Researcher: The binder covers a patch of helices and loops, where leucines sit beside acidic side chains, on the Clostridium PTS system mannose-specific EIIAB component.

Target: MTTNVIIVGHGNYGTGIESSIKLLAGQTEGVEFIDFLEEDTDVTLKDKISKAIANGETAKTLFVCDLLGGTPFKVCVEISYEKENMEVVAGCNIGAILETILLKDTMEIGELADNIVKGTKDTAVRFLKVKPAEAAGNDDLSFEDGI

Starting minibinder: MDKAFEKLGERLAREHPSEDSAVFLPAGRALDKLLDKIERKGSITGVEEEAVKKLFELLRESYRKIMAQ

The two are predicted to dock like this:
Amino acid sequence: MTTNVIIVGHGNYGTGIESSIKLLAGQTEGVEFIDFLEEDTDVTLKDKISKAIANGETAKTLFVCDLLGGTPFKVCVEISYEKENMEVVAGCNIGAILETILLKDTMEIGELADNIVKGTKDTAVRFLKVKPAEAAGNDDLSFEDGI
Amino acid sequence: MDKAFEKLGERLAREHPSEDSAVFLPAGRALDKLLDKIERKGSITGVEEEAVKKLFELLRESYRKIMAQ
Repeated sequence: MTTNVIIVGHGNYGTGIESSIKLLAGQTEGVEFIDFLEEDTDVTLKDKISKAIANGETAKTLFVCDLLGGTPFKVCVEISYEKENMEVVAGCNIGAILETILLKDTMEIGELADNIVKGTKDTAVRFLKVKPAEAAGNDDLSFEDGI
Repeated sequence: MDKAFEKLGERLAREHPSEDSAVFLPAGRALDKLLDKIERKGSITGVEEEAVKKLFELLRESYRKIMAQ
């Protein structure tokens, strides 16, 4: 059973993520990219998302939204309501999105949703600068251990 | 350590920053997680086997490009 990943957000979030994913990893299967543009409403967006759920027989669906509580998020929550084959996440980074796309058909939908959220938290990092004298006594850059 | 490909990816991103090392890290995390799952189950499905093959190819290609720089 395959999983669809539907990436949706404000402006060119969807097509912007698409551009980055294809540059980094090439062609993707089972991933749809949807923009919520200035001319869109919740109604037109819902139509776009519904058409992207094209394999309606048994596909599992992960909705990846840009922002918690925005229109894309609210529409995805509405569509997913009481459907065990659909999960919604928001605020994920591109590294976690790519990791999740690569794993999407190997996990149950709830596990996949938990994975992308945890992956986001695990891979959001701040580079910590060290002075040359302080770094000499330890071979590691600071973010190696902190992730 | 169980996170061998993730750790290699972090090192490559630090020592050889590039688009290829940037893709290596999430692919490495994916492969580590998938292999850990398979090991815990004690079996591999056809879907998982295909995913492992695709991840190895992606990691191998990325690494080769990194080292050619």

Modeller: The binder's second and third helices face target L98, L102 and L103 and neighbouring E99, D105, T106 and E111. All structures and outcomes here are computed, not measured.

Researcher: Assume binder substitution P26I is introduced. Is binding predicted to drop?

Modeller: No, it's predicted to rise, making this the running best. Isoleucine keeps proline's contacts with target L98 and E99, although binder R29 loses its salt bridges. A larger hydrophobic side chain, free of proline's backbone constraint, may fit helix 2 better.

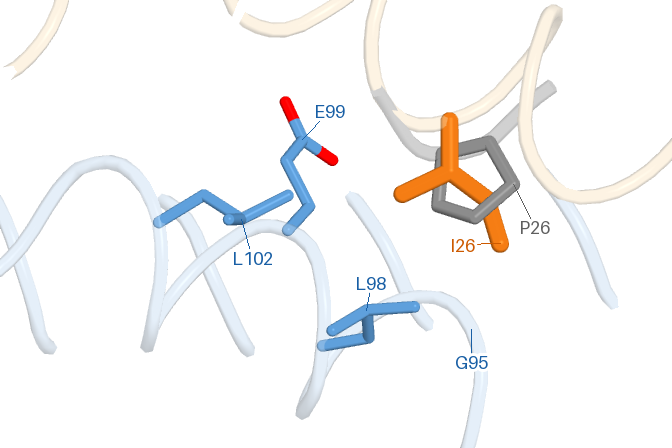
P26I beside target L98 and E99, with the old side chain gray, the new one orange and target residues blue. Here and below, any dashes link polar atoms that lie close in one sampled model; the text follows the consensus of the predictions, so the two can differ.

Researcher: Does E10Q+R11E+R14H improve on that?

Modeller: No, predicted binding is neither better nor worse. These helix 1 positions have no lasting target contact in the running best, and afterwards Q10 only grazes target F143 and G146. They are not kept.

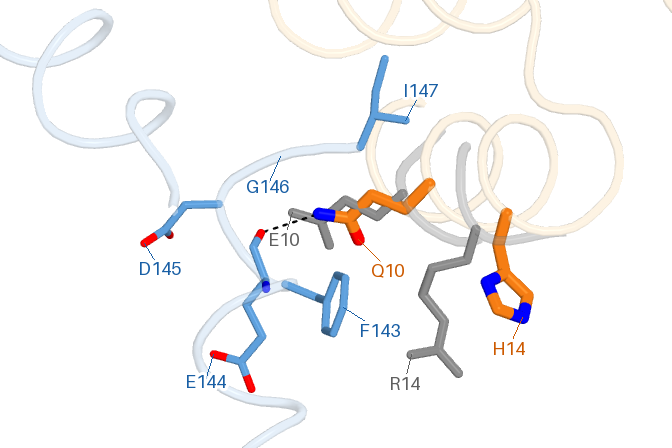
E10Q and R14H near target F143 through I147.

Researcher: True or false: V47A+L55I would boost predicted affinity.

Modeller: True, it goes up, and both carry forward. In helix 3, A47 still meets target D105 and I55 still meets L102, which binder A30 now also touches. The leucine may be enclosed more snugly, but this round cannot separate the substitutions.

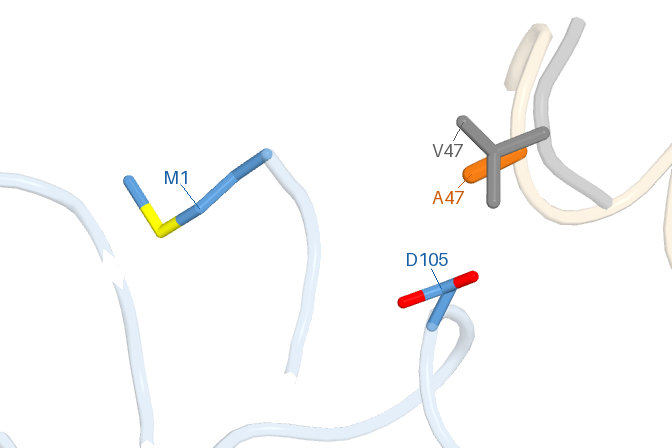
V47A near target M1 and D105.

Researcher: With K3G, is binding predicted to drop?

Modeller: No, it's predicted to stay level. Neither lysine nor glycine at this loop position engages the target, and K3 stays.

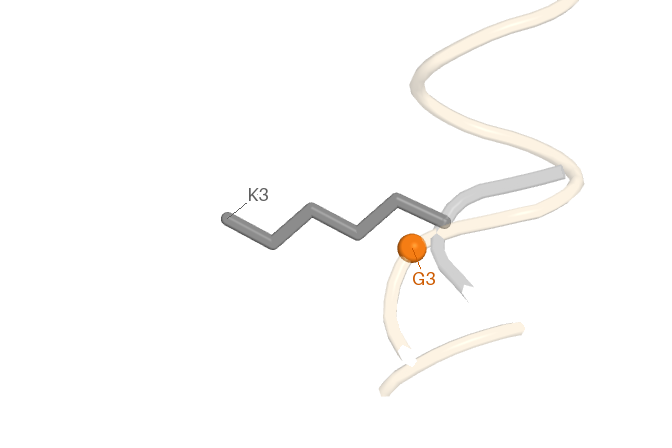
K3G, with no target residue close enough to draw.

Researcher: Is A47V+S62T an improvement?

Modeller: No, predicted binding is about the same, so neither is kept. Valine meets target D105 as alanine does, and position 62 stays off the interface. That hints that I55 matters more in the earlier gain.

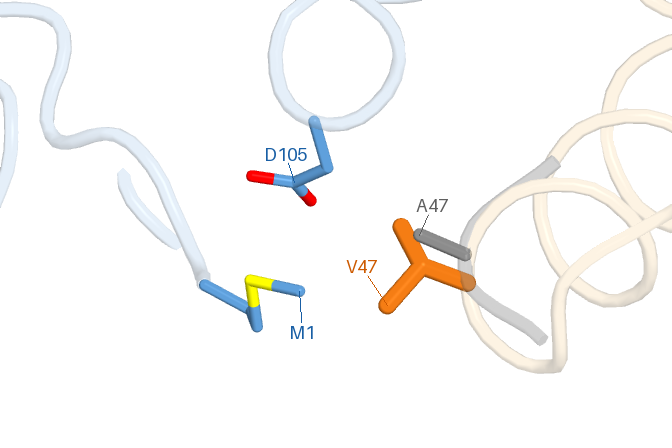
A47V near target M1 and D105.

Researcher: True or false: K33D+A47G would raise predicted affinity.

Modeller: False; it falls sharply, and both are discarded. Binder K33 forms a salt bridge with target E99 and a hydrogen bond to N115; aspartate loses both and puts negative charge beside E99. Glycine also loosens the D105 contact. Repulsion is a likely cause, though glycine may weaken helix 3 too.

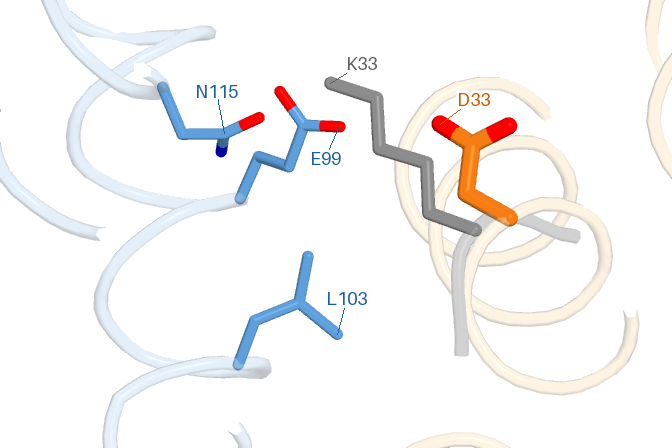
K33D among target E99, L103 and N115.

Researcher: Suppose E19Y+A27V+L34P. Does predicted binding drop?

Modeller: Yes, steeply, so the running best stands. Y19 reaches target L23, and V27, like alanine, only skims L102. P34 keeps leucine's contact with L103 but loses T106, while binder I26, A30 and K33 each shed a contact. Proline lacks a backbone hydrogen-bond donor and plausibly distorts helix 2, though it isn't tested alone.

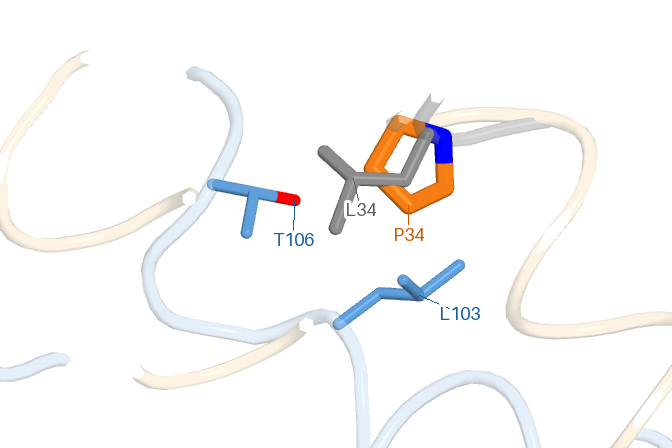
L34P beside target L103 and T106.

Researcher: Does E19K+A30S+A47R improve binding?

Modeller: No, the prediction is level, and none is kept. K19 settles against target L24 and R47 adds T2 to its D105 contact, while the more polar S30 keeps L103 but loses L102. Gains and losses may cancel.

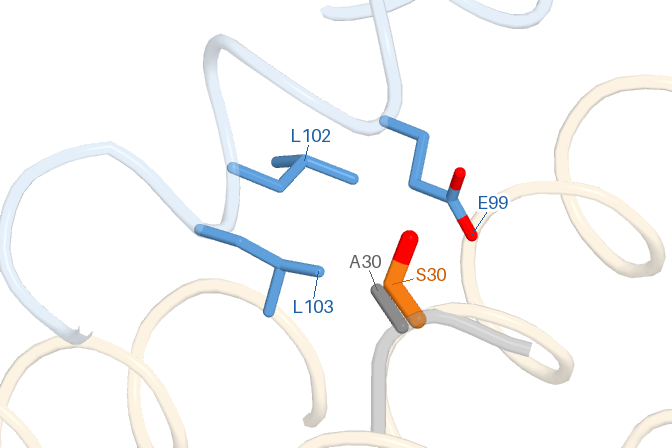
A30S near target E99, L102 and L103.

Researcher: True or false: I26Y+K33R+L34P would boost predicted affinity.

Modeller: False; it goes far down, and all are dropped. Tyrosine leaves target L98 and E99 for G95 and T123. R33 pairs with E111 instead of E99, binder K37 loses its bonds to E111 and T106, and P34 hardly reaches L103. Proline is again a suspect, but all three rearrange contacts.

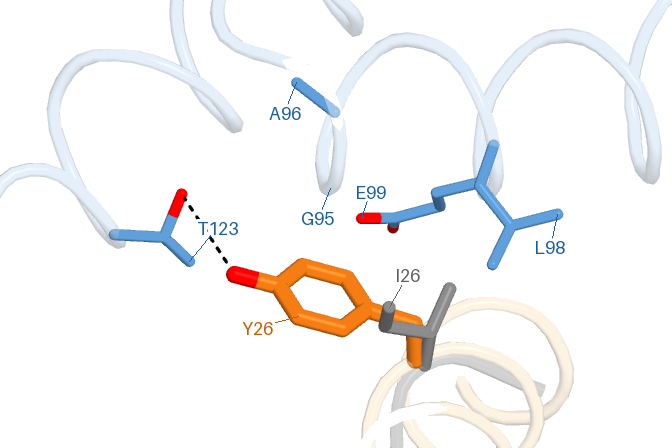
I26Y among target G95, L98, E99 and T123.

Researcher: Assume G46P+F56M+R60E. Is binding predicted to drop?

Modeller: No, it's predicted to rise, and all three join the running best. None of these helix 3 positions holds a target contact before or after, so contacts don't explain the gain. An effect on the binder's own fold is possible.

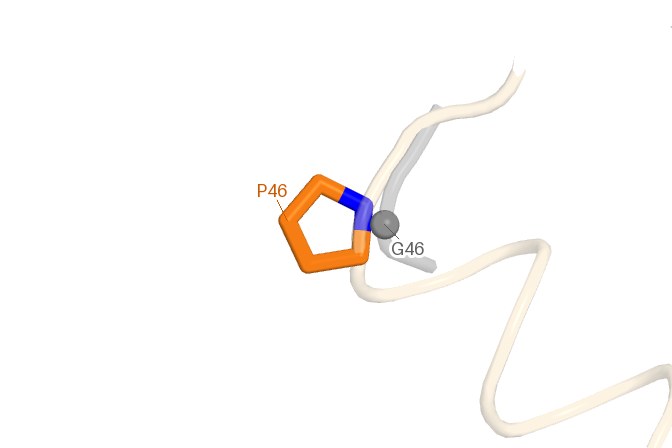
G46P, with no target residue close enough to draw.

Researcher: Is K33Q+A51V an improvement?

Modeller: No, a predicted regression, and it is set aside. Glutamine hydrogen-bonds to target E99 and N115 but lacks lysine's charge, although binder R29 regains its bridge to E99. V51 presses on T106, which alanine only brushes, while binder A47 loses D105, I55 loses L102 and K54 loses its salt bridge to E29. Added bulk may lever helix 3 away.

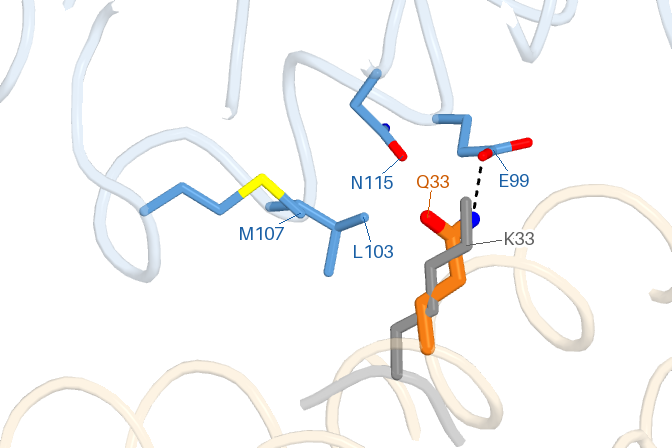
K33Q among target E99, L103, M107 and N115.

Researcher: True or false: L34M+I55L would increase predicted affinity.

Modeller: False; it drops a long way, so L34 and I55 stay. Methionine adds target L103 to the T106 contact and L55 still touches L102, but the A30–L102 contact and K54–E29 bridge disappear. This fits a preference for isoleucine's branched shape at 55, though methionine may share the blame.

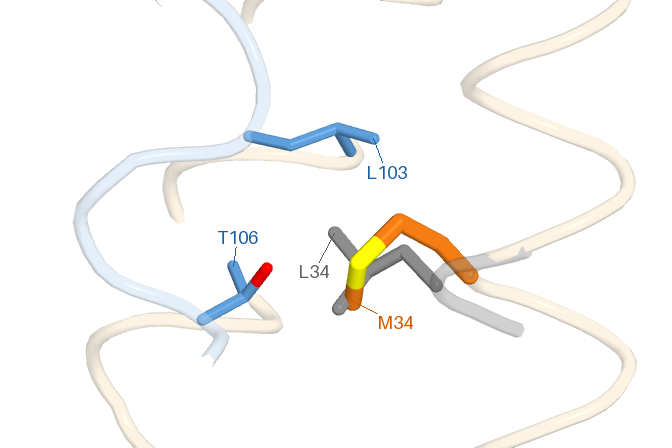
L34M beside target L103 and T106.

Researcher: Would K3E lower predicted binding?

Modeller: No, it stays level, and isn't adopted. Like glycine, glutamate here makes no lasting target contact, so this position's charge seems unimportant.

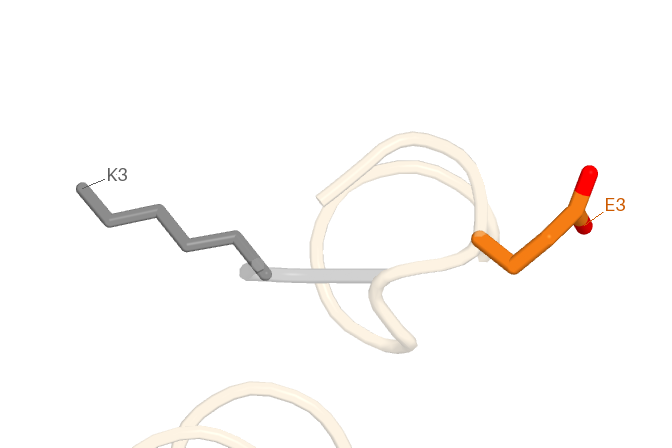
K3E, with the old binder laid onto the new pose and no target residue close enough to draw.

Researcher: Does I26L+I55T+L58V improve binding?

Modeller: No, it's a large predicted regression, and nothing carries forward. L26 keeps target L98 and E99 and adds G95. But polar T55 nearly loses L102, shorter V58 withdraws from A25 and L102, and the K54–E29 bridge goes. Thinner hydrophobic cover over L102 is a plausible cause.

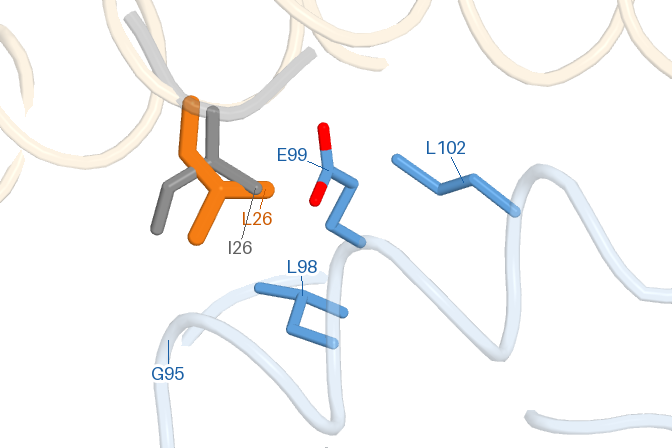
I26L among target G95, L98, E99 and L102.

Researcher: True or false: R11K+A51Q would boost predicted affinity.

Modeller: False; it goes down, and both are dropped. Position 11 remains off the interface. Q51 hydrogen-bonds to the backbone of target L102 and rests on T106, but binder A47, E48 and I55 lose their contacts with D105, T106 and L102 respectively. As with valine, a larger residue at 51 seems to displace its neighbours.

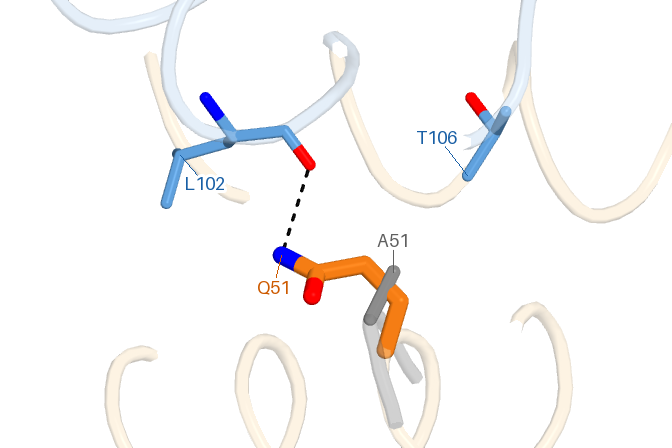
A51Q beside target L102 and T106.

Researcher: Assume A27F+A30I+A47R. Is binding predicted to drop?

Modeller: Yes, so the running best is unchanged. F27 reaches target A25, L98 and L102, I30 trades L102 for E99, and R47 hydrogen-bonds to T2. Meanwhile binder V23 comes off L24, and I26 off L98 and E99. R47 appears in a level round too, so I suspect crowding at 27 and 30.

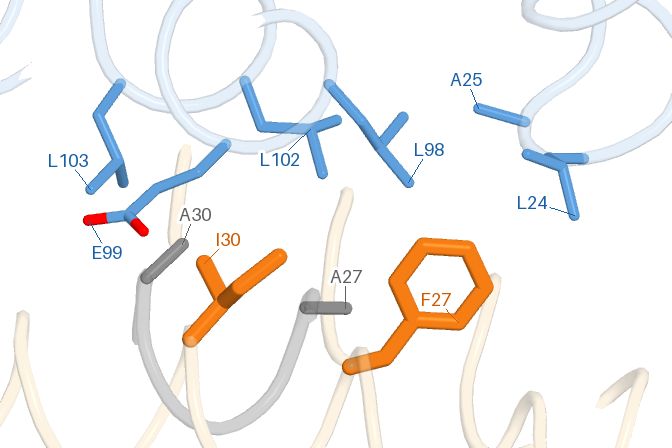
A30I and A27F near target A25, L98, E99, L102 and L103.

Researcher: Is V23E+L34Y+K37L an improvement?

Modeller: No, it's predicted to be far worse, and is discarded. No reliable binding arrangement emerges, so the new contacts are unknown. It replaces the valine on target L24 with a charge, enlarges the residue on T106, and removes the lysine that bonds to E111 and the T106 backbone. Any of these could matter.

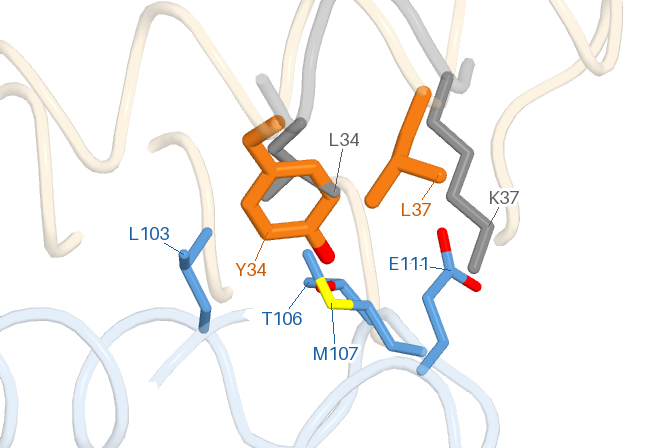
K37L and L34Y near target L103, T106, M107 and E111.

Researcher: Which design is best overall?

Modeller: The one carrying P26I+G46P+V47A+L55I+F56M+R60E, with a confidently modelled interface and far better predicted binding than the start.

Final sequence: MDKAFEKLGERLAREHPSEDSAVFLIAGRALDKLLDKIERKGSITPAEEEAVKKIMELLEESYRKIMAQ

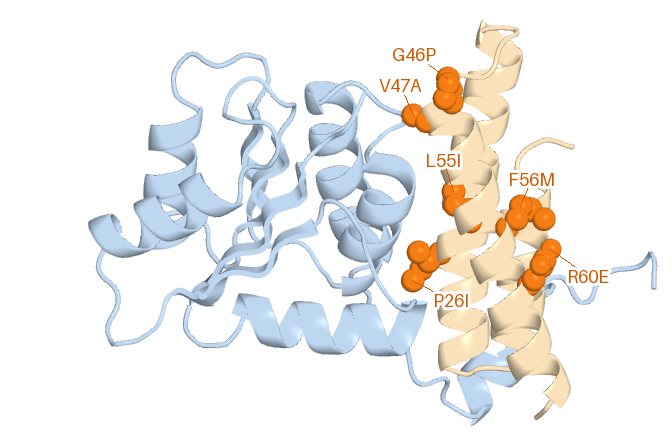
The final complex, with the target pale blue, the binder pale orange and side chains that differ from the start as orange spheres.

Researcher: What does this target want from a binder?

Modeller: The predictions favor hydrophobic cover for its leucines: binder V23 on L24, I26 on L98, A30 on L102 and L103, and I55 and L58 on L102. Around these, they favor lysines facing its glutamates: K33 with E99, K37 with E111 and K54 with E29. Binder L34 and E48 rest on target T106, while position 47, on D105, appears to accept alanine, valine or arginine.

Most substitutions come in groups, so the warnings are inferences. The predictions favor keeping binder positions 27, 30 and 51 small, since new contacts there can cost existing ones. They disfavor negative charge at 33, proline at 34, and shorter or polar side chains in place of I55 and L58.